# Nanobody variants against a Lactobacillaceae Fido domain-containing protein

Target, a Fido domain-containing protein from Lactobacillaceae: MSGDRKNDLVYPTEADLVAINQWILQAAGETGGGVQYPPGLDLVVTQPQMTLFGEEMYPTVWLKAAYILQKITKKHVFTDGNKRTALAAAAAFLHVNGFDLVQDEEEGIRFVLYVTTEKDSEEVMLTTAEWLKAHSQSITK

Starting nanobody, numbered sequentially along the chain: QLQLVESGGGLVQAGGSMRLSCAASRNLEILGYGWHRQAPGKQRELVAKIGSGMTDEADSVKGRFTISRDNTKNTVYLQMNSLKVEDTAVYYCAARLMGFPQLYWGQGTQVTVSS

Predicted starting complex, target first:
């Protein structure tokens, strides 16, 4: 079983998430930004890939994307732009793993606001995963 | 072994329009695309970038240039309107892959704007 698996996922690095945040701020005409809470950034990078006792902690692409979205906004990872960065990072993760998030920008931000204001809980993460799945399409190419 | 191939360049009159295309050999792992340009004797500069539904155009071209992306065709576009002589440059498509800090570049396409 040493061969490649076609379902190996591509995960964002800290540098990728920082780049997305900088892009968000630049598009809004803002300067500055940066990482507010480095331990939170580390969690967002490491936890989606985590296994415990041989089992994935977040076993679907949807739960992994939901973790990224929820924790960027709940942990206040960046000094600015956390809600938009959370959505963009989840969308980027899904995209590179074969799914396009198809949503009206305003609808997506309203959903991230819901996630931001709710408890930092696994129940909200599951709701987030369901929302992401419902608003995504497989990339045919 | 990502390959980027630009097309659509050429000669155009000032005030005119032109659309550049950049075809990518694959769509997986690409975090986003950018268009850069290099005029004779100048440094290469970012013109526009696009990622997961977000775009940004440089101040010097904002309102005149628009970047867009068709994921089903693995293609990114630069629509250039109201072209000026100072837009004359070689235009390069670039891609950023998730997990890799460096940019991947196409070979470039010449855009020449005549007065």
């Amino acid at each position: 079983m040493s061969g490649d698996r076609k379902n190996d996922l591509v995960y964002p690095t800290e540098a990728d998430l920082v780049a997305i945040n900088q892009w968000i701020l630049q598009a809004a005409g803002e300067t500055g930004g940066g990482v507010q809470y480095p331990p939170g950034l580390d969690l967002v990078v490491t936890q989606p890939q985590m296994t415990l006792f041989g089992e994935e902690m977040y076993p679907t692409v949807w739960l992994k994307a939901a973790y990224i979205l929820q924790k960027i906004t709940k942990k206040h990872v960046f000094t600015d732009g956390n809600k938009r960065t959370a959505l963009a990072a989840a969308a980027a993760f899904l995209h590179v793993n074969g799914f396009d998030l198809v949503q009206d920008e305003e609808e997506g931000i309203r959903f991230v606001l819901y996630v931001t204001t709710e408890k930092d809980s696994e129940e909200v993460m599951l709701t987030t995963a369901e929302w992401l799945k419902a608003h995504s399409q497989s990339i045919t190419k | 072994q990502l390959q980027l191939v630009e097309s659509g360049g050429g000669l155009v009159q000032a005030g005119g329009s032109m659309r550049l295309s950049c075809a990518a050999s694959r769509n997986l792992e690409i975090l986003g695309y950018g268009w850069h340009r290099q005029a004779p004797g100048k440094q290469r500069e970012l013109v526009a970038k696009i990622g997961s539904g977000m775009t940004d155009e440089a101040d010097s071209v904002k309102g005149r240039f628009t970047i867009s992306r068709d994921n089903t065709k693995n293609t990114v576009y630069l629509q250039m309107n109201s072209l000026k002589v100072e837009d004359t440059a070689v235009y390069y498509c670039a891609a950023r892959l998730m997990g890799f800090p460096q940019l991947y570049w196409g070979q470039g396409t010449q855009v020449t704007v005549s007065s």

All structures and outcomes described here were computed, and none was measured.

1. The first design combined E29P in CDR1 with S52V in CDR2. E29 had grazed target V10 and V96, while S52 lay against target A91 and A92 and hydrogen-bonded to the A92 backbone. Modelled in complex, the variant was a much stronger binder and became the running best. P29 settled onto V10 and V96, and V52 kept both alanines, lost the hydrogen bond and reached target H95. Both changes plausibly suited these largely nonpolar surfaces, although their contributions were not separated.

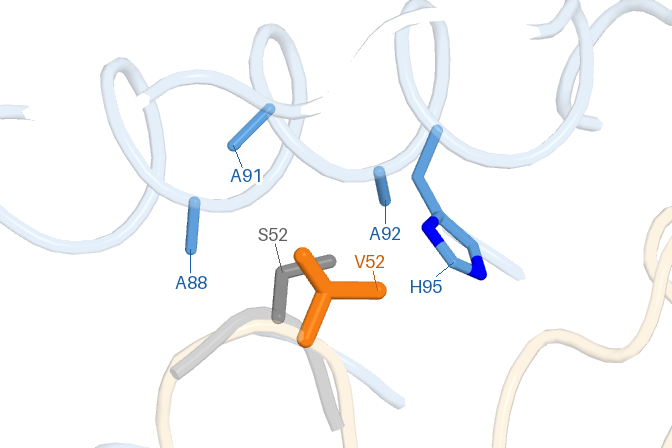
S52V beside target A88, A91, A92 and H95, with the old side chain gray, the new one orange and target residues blue. These views use one predicted model apiece and draw its polar contacts as dashes; a bond that most other predictions lack is treated as absent in the text.

2. M98L changed a CDR3 methionine that contacted target V10, Y11, P12, A92 and V96. Predicted affinity fell sharply, and M98 was retained. The variant could not be placed reliably on the target, so its contacts offered no explanation.

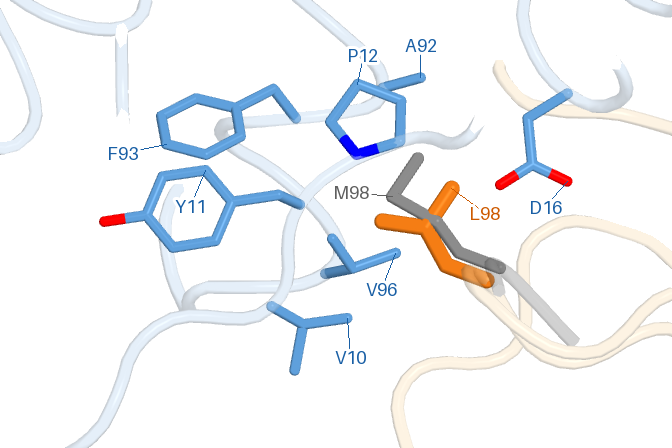
M98L beside target V10, Y11, P12, D16, A92, F93 and V96.

3. G51L in CDR2 was paired with G99Q in CDR3. G51 had only brushed target W23, and the G99 backbone hydrogen-bonded to target D16. The prediction indicated an affinity gain, and both changes were carried forward. L51 rested on target I20 and W23. Q99 kept the backbone bond, met target V10 and T13, and hydrogen-bonded to the target Y11 backbone. Binder M54 and D56 gained contact with target A88 and W23, respectively, while binder L31 left D16 and W23. One or both new side chains probably covered surface that glycine had left bare.

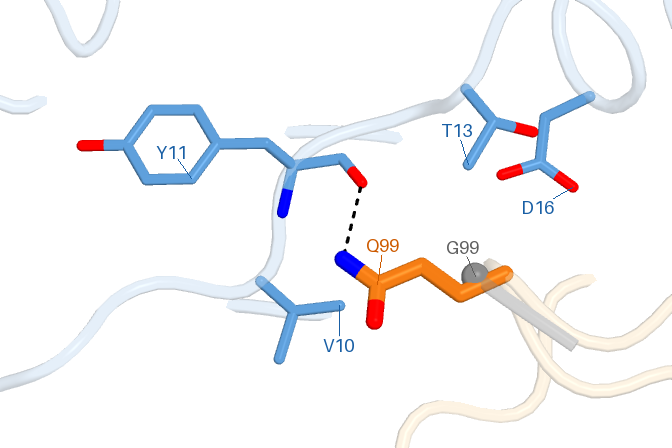
G99Q beside target V10, Y11, T13 and D16.

4. K49S and L51V both altered CDR2. K49 had lain against target W23 and hydrogen-bonded to target Q26, and L51 touched target I20 and W23. Modelled binding dropped steeply, and neither change was kept. S49 touched and hydrogen-bonded to W23 but missed Q26, and V51 retained only W23. The shorter side chains apparently lacked the necessary reach.

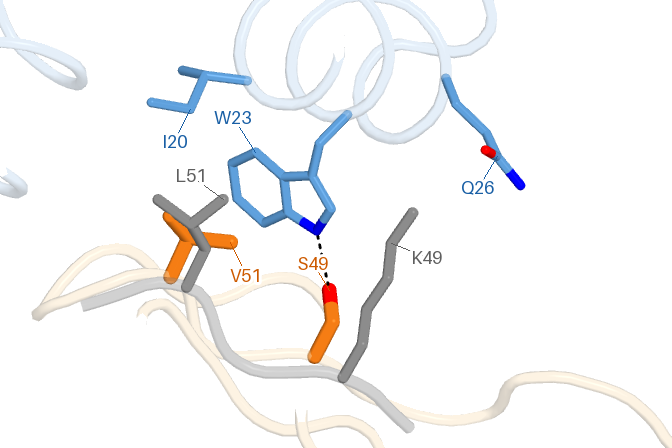
K49S and L51V beside target I20, W23 and Q26.

5. M98L was made again, now on a running best whose M98 contacted target V10, P12, A92 and V96. The result was expected to be a far inferior binder and was set aside. L98 exchanged A92 for target D16, and binder Q99 lost V10. The branched leucine seemed unable to span this nonpolar patch as the longer, flexible methionine did.

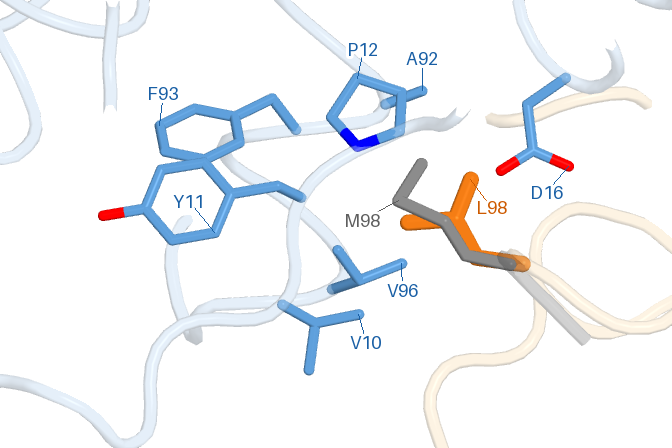
M98L beside target V10, Y11, P12, D16, A92, F93 and V96.

6. M98S placed a small polar residue where methionine had met target V10, P12, A92 and V96. Next to the running best, the variant was predicted to bind far worse, and it was dropped. S98 hydrogen-bonded to target D16 but made none of the earlier contacts, and binder L31 lost target I20. The hydrogen bond presumably could not make up for the lost hydrophobic burial.

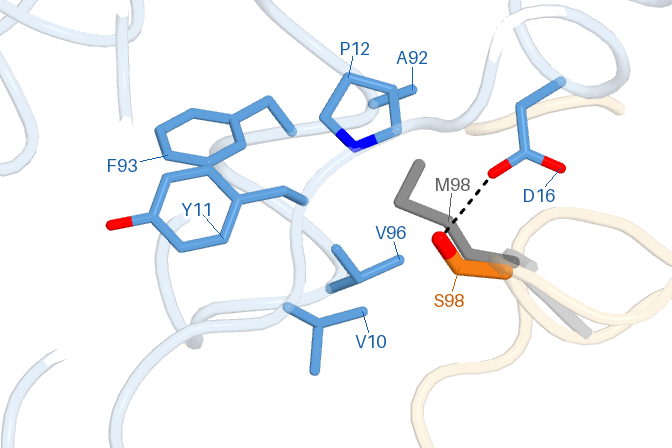
M98S beside target V10, Y11, P12, D16, A92, F93 and V96.

7. M54L and M98I replaced the CDR2 methionine on target W23, I24 and A88 and the CDR3 methionine on target V10, P12, A92 and V96. The modelled variant was a weaker binder, so both methionines stayed. L54 only skimmed its partners, I98 missed A92, and binder P29 and Q99 both lost V10. Hydrophobicity was conserved, which suggested that shape mattered at one or both sites.

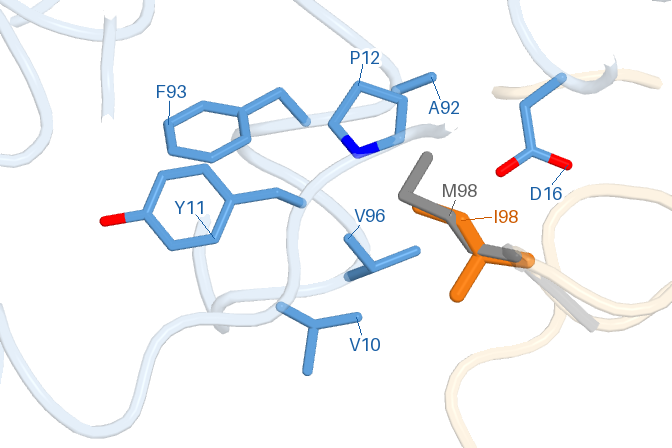
M98I beside target V10, Y11, P12, D16, A92, F93 and V96.

8. D56S accompanied M98Q. D56, in CDR2, had rested on target W23 and A27, and M98 on its nonpolar patch. Computed affinity went down markedly, and the pair was discarded. No dependable pose emerged to explain this. Glutamine approaches methionine in length, but its amide may have been too polar for the site.

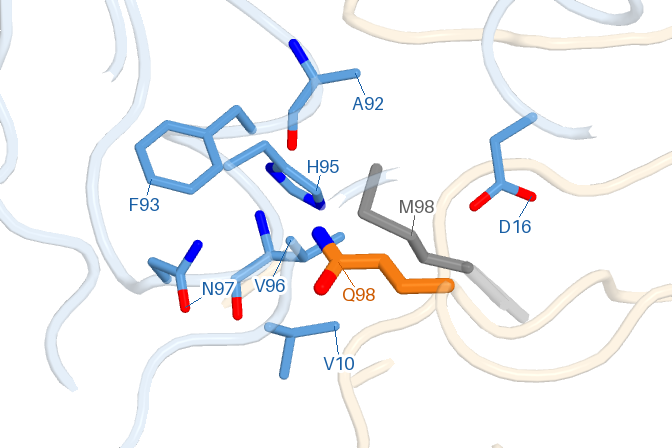
M98Q, laid onto the earlier design's pose, beside target V10, D16, A92, F93, H95, V96 and N97.

9. K49Y and Q99Y introduced two tyrosines. K49 had engaged target W23 and Q26, and Q99 target V10, Y11, T13 and D16. The prediction pointed to a large affinity loss, and neither change was adopted. The position of the nanobody was uncertain, so crowding by either ring remained a conjecture.

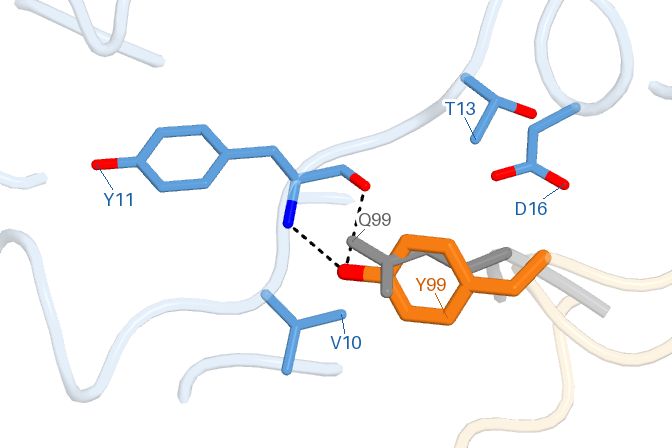
Q99Y beside target V10, Y11, T13 and D16.

10. K49V alone replaced the lysine that contacted target W23 and Q26. Binding dropped greatly in the model, and K49 was retained. V49 still touched W23 but offered no bond to Q26, while binder R96 gained contact with W23 and binder D56 lost it. Together with designs 4 and 9, this suggested a preference for a long, flexible chain with a polar tip.

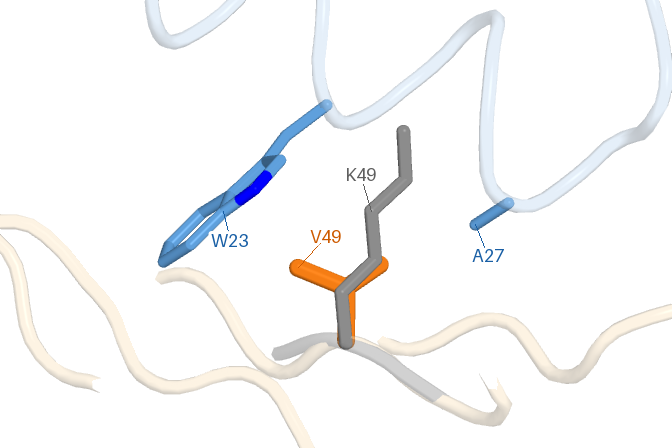
K49V beside target W23 and A27, with the old binder laid onto the new pose.

11. D56Y was combined with M98L. D56 had touched target W23 and A27, and M98 target V10, P12, A92 and V96. With both installed, the nanobody was predicted to be a much poorer binder, and the running best stood. Y56 made only marginal contact, L98 again traded A92 for target D16, and binder Q99 lost V10. Given design 5, M98L could have sufficed for the loss, leaving the effect of D56Y unclear.

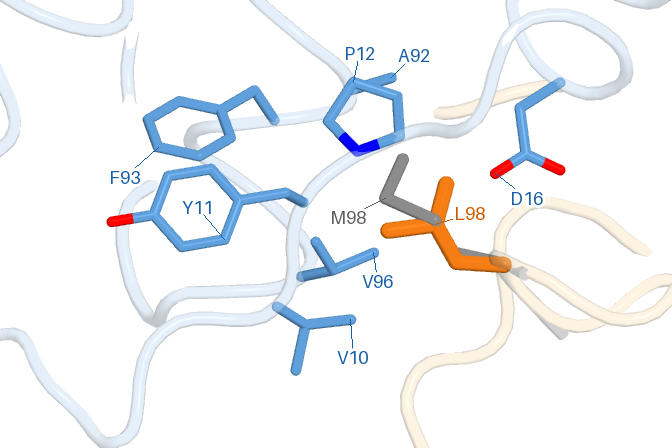
M98L beside target V10, Y11, P12, D16, A92, F93 and V96.

12. L97T and Q99G both altered CDR3. L97 had grazed target D16, and Q99 engaged target V10, Y11, T13 and D16. The variant was predicted to bind about as well as the running best, which was kept. T97 remained peripheral, and G99 preserved only the backbone bond to D16. Unless T97 compensated, the glutamine side chain contributed little despite its contacts.

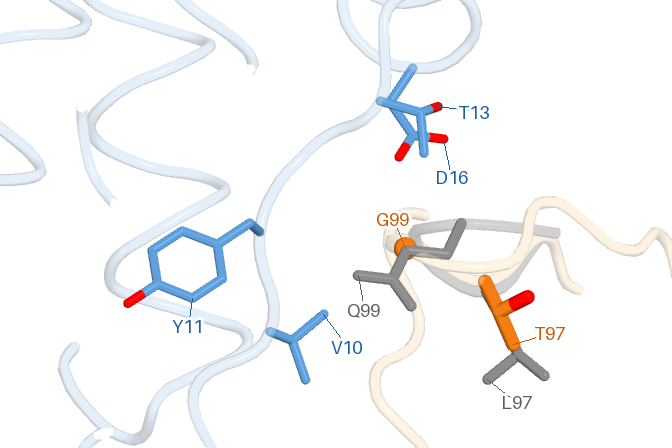
Q99G and L97T beside target V10, Y11, T13 and D16.

13. G32F put an aromatic ring on a CDR1 position that had no consistent target contact. In the modelled complex the variant was a stronger binder, and it became the running best. F32 lay against target W23, which binder D56 no longer touched, and binder K49 gained target A27. The ring probably helped by burying more of the tryptophan.

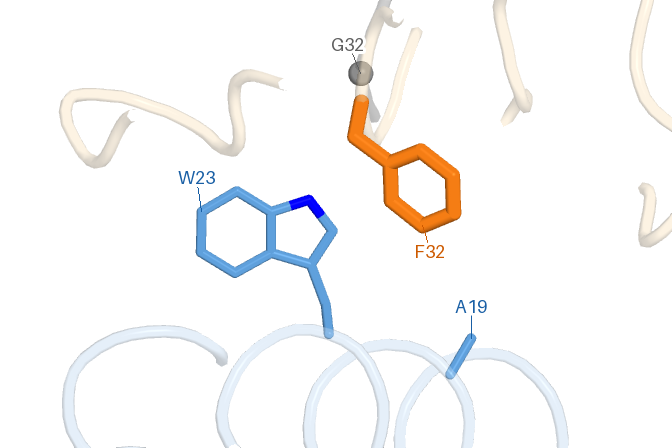
G32F beside target A19 and W23.

14. L51Y and L97R replaced one leucine lying on target I20 and W23 and another that scarcely reached target D16. Predicted affinity went far down, and both leucines stayed. Y51 kept its partners, added target A88 and A92, and hydrogen-bonded to the A88 backbone, while R97 remained marginal. Binder K49 exchanged target A27 for a bond to Q26, and binder V52 and M54 lost target A91 and A88, respectively. The tyrosine may have displaced its neighbours, although a cost from R97 could not be excluded.

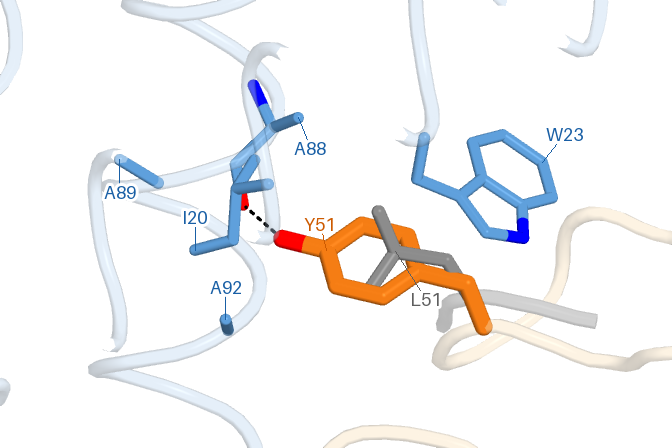
L51Y beside target I20, W23, A88, A89 and A92.

15. V52G removed the side chain that rested on target A91 and A92. The prediction indicated an affinity loss, and V52 was retained. G52 made no lasting contact, though binder R69 came to lie against target H95. Uncovering the two alanines was the likely cost.

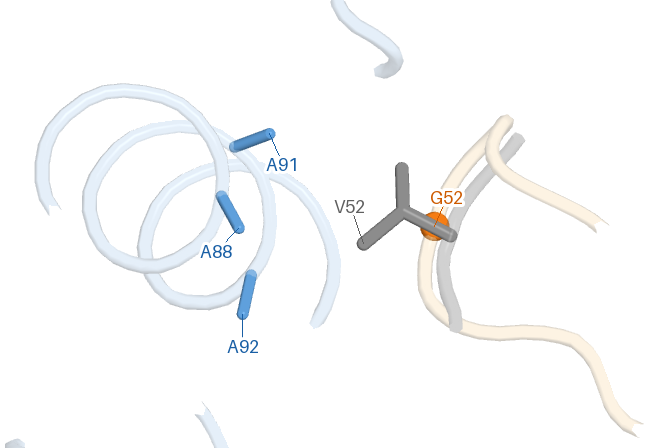
V52G beside target A88, A91 and A92.

Design 13 was the best overall, carrying E29P, G32F, G51L, S52V and G99Q. Its interface was modelled with confidence, and it was predicted to bind far better than the starting nanobody.

Final sequence: QLQLVESGGGLVQAGGSMRLSCAASRNLPILFYGWHRQAPGKQRELVAKILVGMTDEADSVKGRFTISRDNTKNTVYLQMNSLKVEDTAVYYCAARLMQFPQLYWGQGTQVTVSS

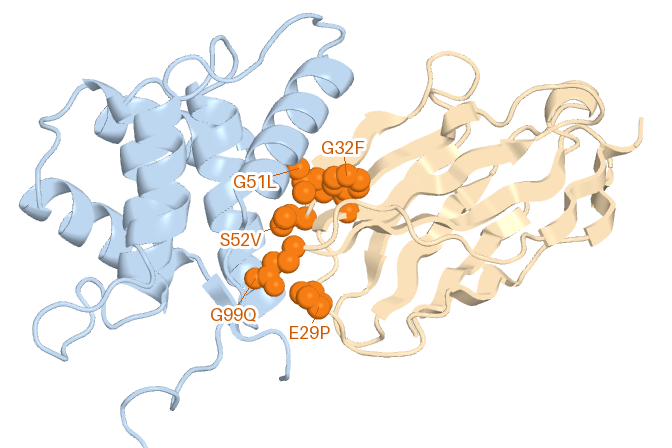
The whole final complex, with the target pale blue, the binder pale orange and side chains that differ from the start as orange spheres.

The predictions favored nonpolar coverage of two target regions. Around target V10, P12, A91, A92 and V96, they favored binder M98, flanked by compact P29 and V52. Around target I20, W23 and I24, they favored binder L31, F32, L51 and M54, together with the long chain of K49. Polar contacts completed the interface: binder R96 formed a salt bridge with target D16, and framework R69 and N71 hydrogen-bonded to target H95 and D100, although these positions were never varied. Binder position 99 bonded to D16 through its backbone with either glycine or glutamine.

The predictions most clearly disfavored replacing M98, even with leucine, shortening K49, and removing the V52 side chain. Designs with tyrosine at binder position 49, 51, 56 or 99 also fared poorly, but always carried a second change. Added bulk was best received where it replaced glycine or serine beside nonpolar target surface.